# Redesigning a minibinder against a DUF6314 protein

The target is a DUF6314 domain-containing protein from Rhodobacterales.

Target sequence: MITLDDFAGMWRLSRHIEDALAGGTARLEGYCRFDRDGEGLLCTEGGTLTVPGQASLSAERRYLWRSDPAGIAVFFDDGRFFHRFDPNAAIPRADHDCAPDAYAVRYDFSGWPLWTAEWRVKGPRKDYVSVSQFSRRRRSPEADDRPCRD

Starting binder: MRVTVAFSRGRRPISASELSDAELDEAEALAAEDGLPIDPFLSAVADPGIILRPLPDDPDVAVRVYPLEGDDGETIYVYVFYRKADAARLR

The predicted pose of the binder on its target:
């Protein structure tokens, strides 16, 4: 059974984006960190965004994650509601309408602590799929003194 | 030519999701006048709340900056990043 507290700490983030309008792809490689924030967690994503043939850029984003009876509620960092999902549902999912755009997410926690989020976004200027993979940093604790290589 | 874009309101970096359709249309028109078409790929890299910034040490990247008047009269700056090798396609 997954609870909000299970997300706390540092995650490696790998994200792949397929943009149907442009016919192109983008990647983000970096981290997602969940820090204590009152009753919940502050989710901070950061990394390098790369589009083939274009300049790479630094990308950062923050969300607020809160536990409630229906599961986990996610807010933009200004407090506006984003979506809610049940991490223990057979298929954790949610929708968010931000007219004129529609956002849909599916989570997969079946390989915990490896988990994914797949966003599908459609609107007048948007048509893309974003798949994010989250994994814990690894370290060999025994006599091996080598750091985690991920 | 594909480009990447970032936005600010004054000195505050903002996500593309904070701009109205009219503001986005004007940004595209300004950049297109210089031969830097930013539609349609912009949306894929402008997820809600994402703040983009240039990497500090990439000598192969150039930037053009376009000021525009936002809906509330505050200046929006459009930063368009492109490879210097592509500069022969401009204007």
């Amino acid at each position: 059974m997954i609870t909000l507290d299970d997300f706390a700490g540092m995650w490696r983030l790998s994200r792949h984006i397929e943009d149907a309008l442009a016919g192109g792809t983008a990647r983000l490689e970096g981290y997602c960190r969940f820090d204590r924030d009152g009753e919940g967690l502050l989710c901070t994503e950061g990394g390098t965004l790369t589009v083939p043939g274009q300049a790479s850029l630094s990308a950062e984003r923050r969300y607020l994650w809160r536990s409630d009876p229906a599961g986990i509620a996610v807010f933009f960092d200004d407090g506006r509601f984003f979506h809610r999902f049940d991490p223990n549902a057979a298929i954790p999912r949610a929708d968010h309408d931000c007219a004129p755009d529609a956002y849909a997410v599916r989570y997969d926690f079946s390989g915990w602590p490896l988990w994914t989020a797949e966003w599908r976004v459609k609107g007048p200027r948007k048509d893309y799929v974003s798949v994010s993979q989250f994994s814990r940093r690894r370290r060999s604790p025994e006599a091996d003194d080598r750091p985690c290589r991920d | 030519m594909r480009v990447t874009v970032a936005f600010s309101r004054g000195r505050r970096p903002i996500s593309a999701s904070e701009l109205s359709d009219a503001e986005l249309d004007e940004a595209e028109a300004l950049a297109a006048e210089d031969g830097l078409p930013i539609d349609p790929f912009l949306s894929a890299v402008a997820d809600p709340g994402i703040i983009l910034r240039p990497l500090p040490d990439d000598p192969d990247v150039a930037v053009r900056v376009y000021p525009l008047e936002g809906d509330d009269g505050e200046t929006i700056y459009v930063y368009v990043f492109y490879r210097k090798a592509d500069a022969a396609r401009l204007r």

Every structure and binding outcome here is a computer prediction, and none has been measured.

## Leucine 55 to phenylalanine

Problem: The binder's Leu55 sits in a loop, against target Ser56, Leu57 and Ser58. How does an aromatic ring fare there?

Solution: Predicted binding is weaker, so the starting design remains the incumbent, the best so far. Phe55 keeps those neighbors and reaches target Thr48, but binder Thr4 loses its packing with target Gln54. The ring may shift the fit nearby.

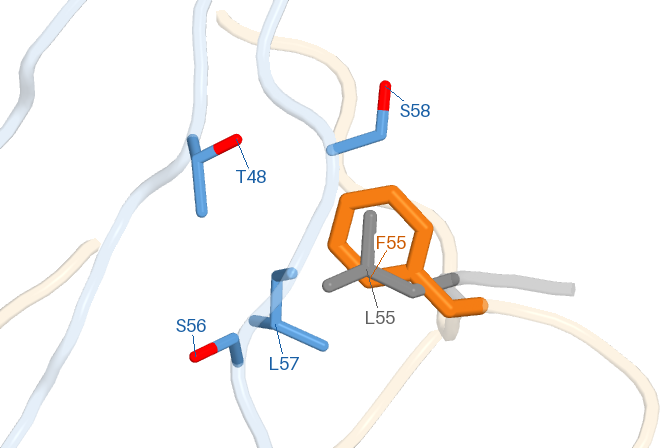
Leucine 55 to phenylalanine, with the old side chain gray, the new one orange, and target Thr48, Ser56, Leu57 and Ser58 blue. The close-ups each come from a single predicted structure, whose polar contacts are dashed; the text counts only contacts that most of the models share.

## Aspartate 47 to serine

Problem: Asp47, in a binder loop, forms a salt bridge with target Arg61 and both touches and hydrogen-bonds to Tyr128. What happens without its charge?

Solution: The replacement is predicted to be harmless, and the incumbent stays. Ser47 loses Tyr128 but hydrogen-bonds to Arg61, which may partly compensate for the salt bridge.

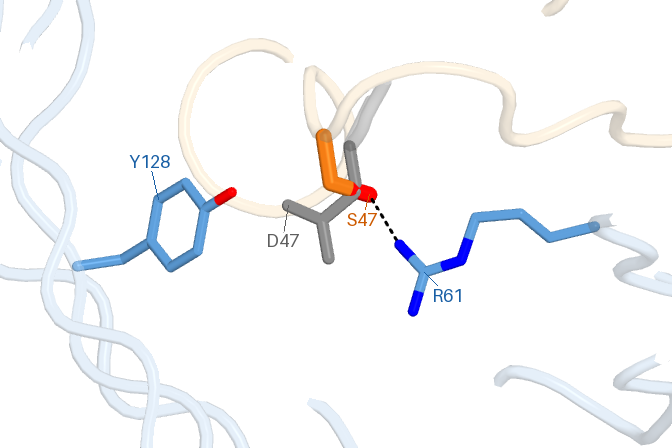
Aspartate 47 to serine, with target Arg61 and Tyr128.

## Leucine 55 to alanine

Problem: What if binder Leu55, lying along target Ser56, Leu57 and Ser58, shrinks to a methyl group?

Solution: The predicted effect is negative, and the candidate is dropped. Ala55 only grazes those residues. Since phenylalanine also loses ground, leucine's size and shape seem to suit this spot.

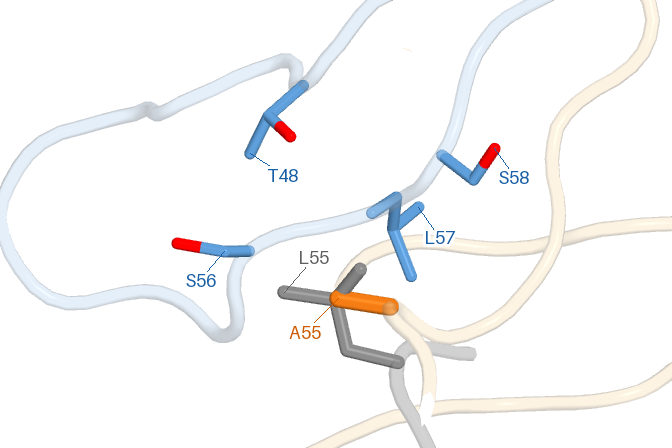
Leucine 55 to alanine, with target Thr48, Ser56, Leu57 and Ser58.

## Phenylalanine 81 to tryptophan

Problem: Phe81, on the binder's fourth strand, rests against target Leu57. What does a larger ring system do?

Solution: It is predicted to be harmful, so Phe81 stays. The candidate cannot be placed reliably on the target, leaving crowding by the indole as only a guess.

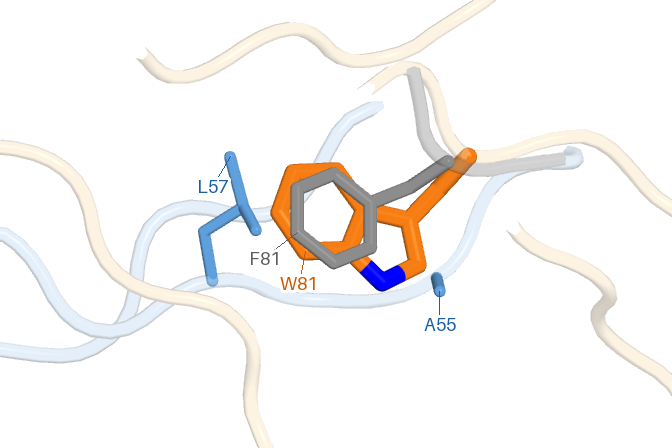
Phenylalanine 81 to tryptophan, with target Ala55 and Leu57.

## Leucine 52 to lysine

Problem: On the binder's second strand, Leu52 meets target Leu49, Leu57 and Ala59. How does a flexible, positively charged side chain compare?

Solution: Predicted binding is far weaker, and the incumbent stands. No trustworthy arrangement of the complex emerges. Burying a charge against this hydrophobic patch is probably costly.

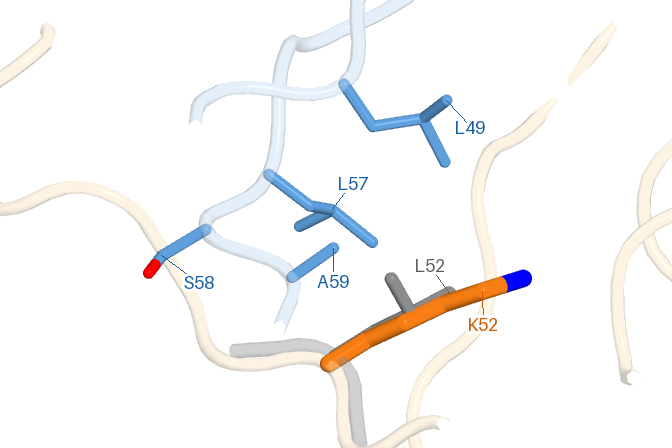
Leucine 52 to lysine, with target Leu49, Leu57, Ser58 and Ala59.

## Arginine 2 to lysine

Problem: Arg2, in the binder's opening loop, hydrogen-bonds to the backbone of target Ala22 and leans on Gln54. Does the kind of positive group matter?

Solution: Predicted binding is about the same, and Arg2 is retained. Lys2 keeps Gln54 but loses the hydrogen bond. Elsewhere, a salt bridge from binder Asp21 to target Arg125 appears while binder Asp47 loses its bonds to target Arg61 and Tyr128, so the changes may cancel.

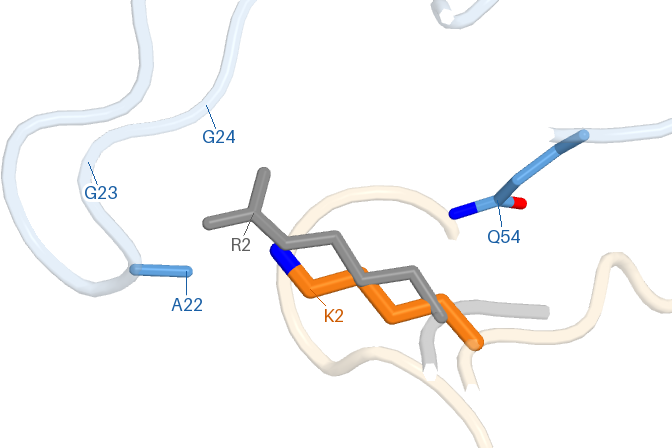
Arginine 2 to lysine, with target Ala22, Gly23, Gly24 and Gln54.

## Proline 40 to glutamate

Problem: Pro40, in the binder's second helix, touches target Ala22. What follows when its rigid ring becomes an acidic chain?

Solution: The predicted effect is strongly negative, so proline stays. The candidate has no dependable binding geometry to inspect. Proline may help shape the helix, or the charge may be unwelcome here.

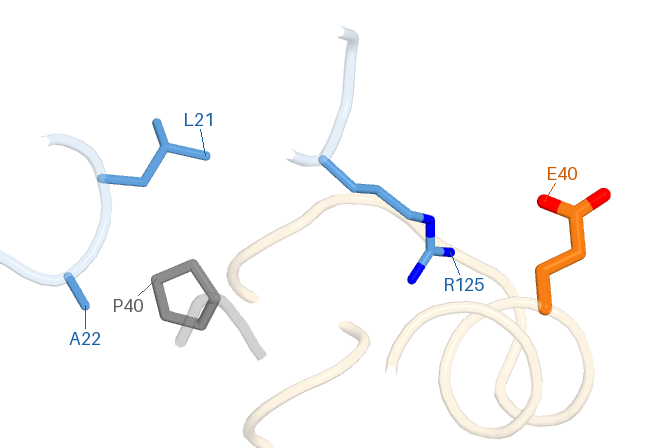
Proline 40 to glutamate, laid onto the earlier design's pose, with target Leu21, Ala22 and Arg125.

## Leucine 52 to serine

Problem: Binder Leu52 covers target Leu49, Leu57 and Ala59. How does a small, uncharged polar residue do?

Solution: Serine is predicted to be very harmful and is discarded. How this candidate docks is uncertain, but charge cannot be the only difficulty at this position. Serine likely offers too little nonpolar surface.

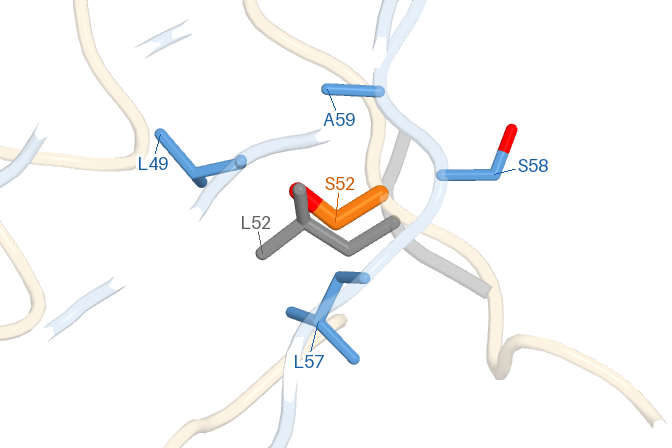
Leucine 52 to serine, with target Leu49, Leu57, Ser58 and Ala59.

## Serine 43 to valine

Problem: Ser43, in the binder's second helix, hydrogen-bonds to the backbone of target Arg125 and touches Lys126. What comes of trading it for a branched hydrocarbon?

Solution: The predicted effect is neutral, leaving the incumbent in place. Val43 makes no lasting contact with the target, which suggests that serine's contacts contribute little.

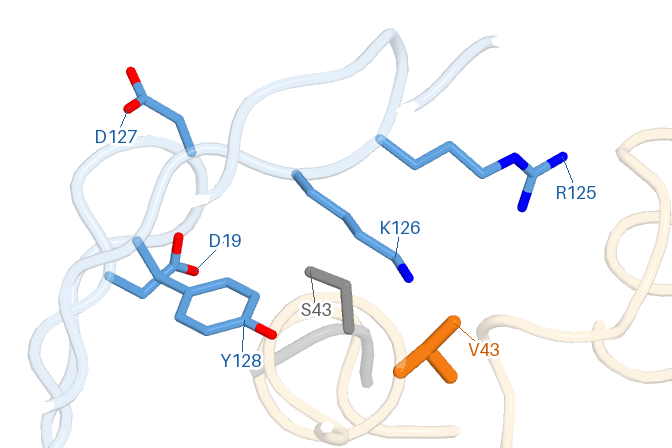
Serine 43 to valine, with target Asp19, Arg125, Lys126, Asp127 and Tyr128.

## Isoleucine 51 to threonine

Problem: Ile51, on the binder's second strand, pairs backbone to backbone with target Glu60. Does a smaller, more polar side chain make a difference?

Solution: Predicted binding is stronger, and this candidate becomes the incumbent. The backbone bond persists, as suits a strand-friendly, beta-branched residue. Binder Thr4 now hydrogen-bonds to target Gln54, and binder Leu55 and Arg83 reach target Thr48 and Ala55, respectively. Binder Asp25 and Glu28 lose their salt bridges to target Arg125. The benefit may come from this resettling.

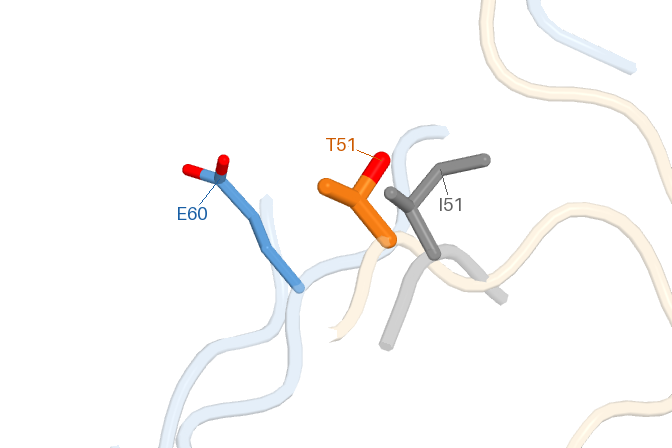
Isoleucine 51 to threonine, with target Glu60.

## Leucine 52 to phenylalanine

Problem: In the new incumbent, Leu52 contacts target Leu57 and Ala59. How does a bigger hydrophobic residue compare?

Solution: Predicted binding is much weaker, so leucine remains. Phe52 touches both residues and target Leu49 as well, so its contacts do not explain the loss. Perhaps a flat, rigid ring fits the patch poorly.

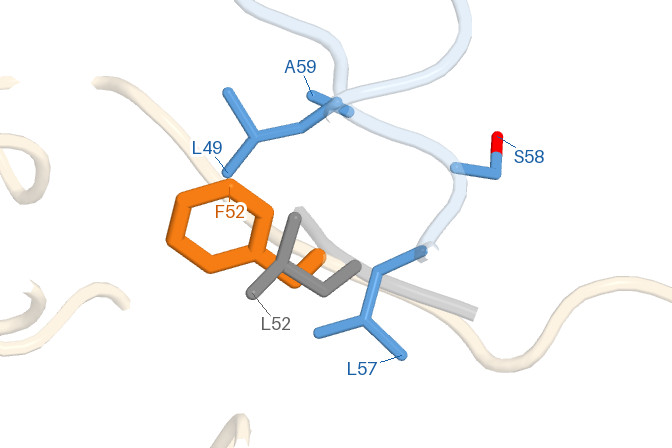
Leucine 52 to phenylalanine, with target Leu49, Leu57, Ser58 and Ala59.

## Leucine 52 to arginine

Problem: Arginine has a hydrocarbon stem and a charged tip. What happens when it takes binder Leu52's place against target Leu57 and Ala59?

Solution: With a strongly negative predicted effect, the candidate is set aside. It finds no convincing placement. As with lysine, the nonpolar patch probably accommodates a charge badly.

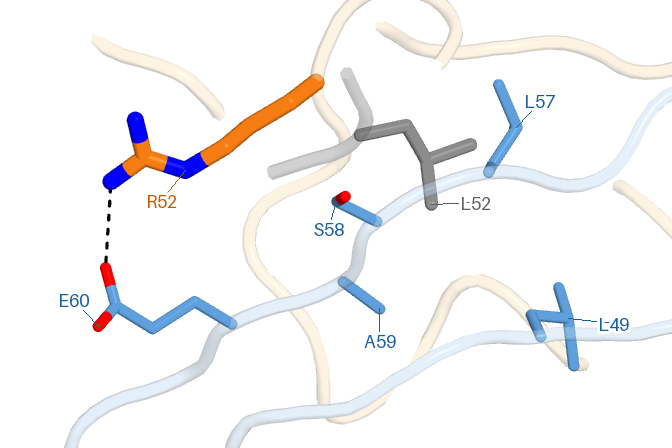
Leucine 52 to arginine, with target Leu49, Leu57, Ser58, Ala59 and Glu60.

## Alanine 16 to serine

Problem: Ala16 lies in a binder loop with no consistent target contact. Does adding a hydroxyl change anything?

Solution: The replacement is predicted to be helpful and joins Thr51 in the incumbent. Ser16 hydrogen-bonds through its backbone to target Arg125, and binder Arg83 gains a hydrogen bond to the backbone of target Gly53. The hydroxyl may act indirectly, by altering the loop's shape.

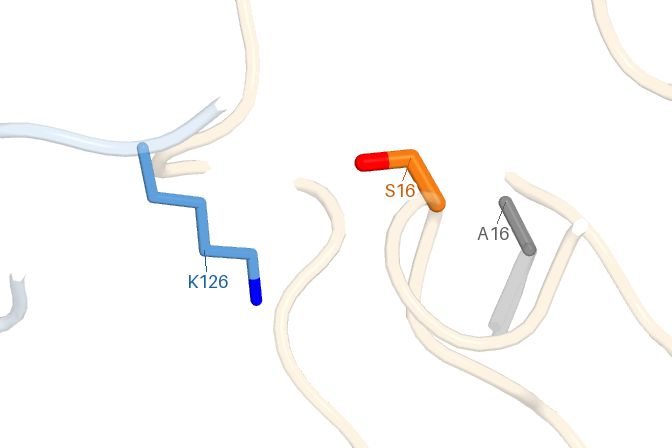
Alanine 16 to serine, with target Lys126.

## Alanine 44 to serine

Problem: Ala44, in the binder's second helix, sits against target Tyr128. What does a hydroxyl do here?

Solution: Predicted binding is essentially unchanged, so Ala44 stays. Ser44 keeps Tyr128 and adds a hydrogen bond to target Asp19. That bond may only repay the cost of taking both groups away from water.

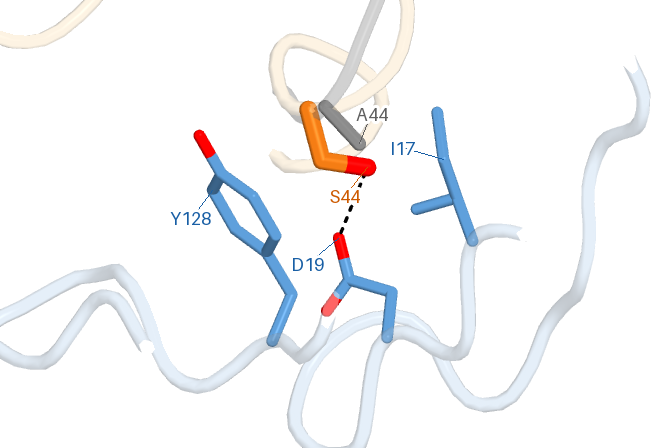
Alanine 44 to serine, with target Ile17, Asp19 and Tyr128.

## Alanine 88 to proline

Problem: Ala88, in a loop near the binder's C-terminus, has no regular partner on the target. What is the effect of restricting its backbone?

Solution: The predicted effect is positive, making this candidate the incumbent. Pro88 has no stable target contact either. However, binder Arg2 hydrogen-bonds to the backbone of target Ala22, the backbone of binder Asp47 bonds to target Arg61, and binder Arg83 meets target Gln54. A stiffer tail might be responsible, though the link is unclear.

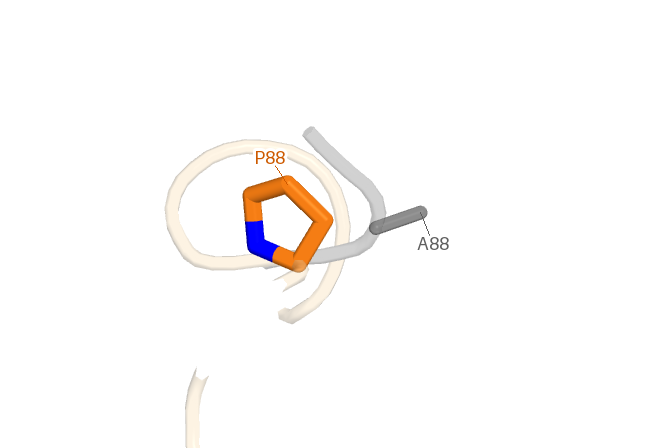
Alanine 88 to proline, with no target residue close enough to draw.

## The resulting design

The best design combines isoleucine 51 to threonine, alanine 16 to serine and alanine 88 to proline. Its predicted binding is far stronger than the starting binder's, and its interface is modelled with confidence.

Final binder: MRVTVAFSRGRRPISSSELSDAELDEAEALAAEDGLPIDPFLSAVADPGITLRPLPDDPDVAVRVYPLEGDDGETIYVYVFYRKADAPRLR

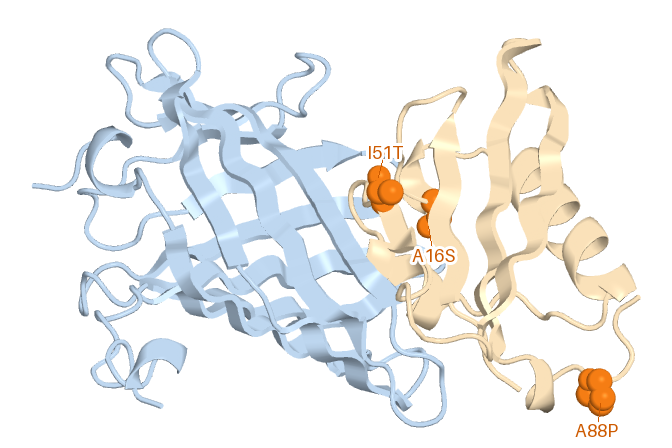
The final complex, with the target pale blue, the binder pale orange and the side chains that differ from the start as orange spheres.

## What this target wants from a binder

The predictions favor a binder strand whose backbone, at positions 51 and 53, pairs with target Glu60 and Ser58, flanked by well-fitted hydrophobic side chains. Binder Leu52 is especially demanding: against target Leu57 and Ala59, charged, small polar and aromatic replacements all sharply weaken predicted binding. Binder Leu55 and Phe81 also converge on target Leu57, and the predictions advise against resizing the first or enlarging the second. They also strongly prefer proline to glutamate at binder position 40.

Polar contacts look more negotiable, with binder positions 2, 43, 44 and 47 each tolerating the replacement tried. The predicted gains come from threonine at 51, serine at 16 and proline at 88, none of which grips the target with its side chain. The favored approach is to preserve the hydrophobic fit, explore the residues that may position it, and avoid assuming that an extra contact means stronger predicted binding.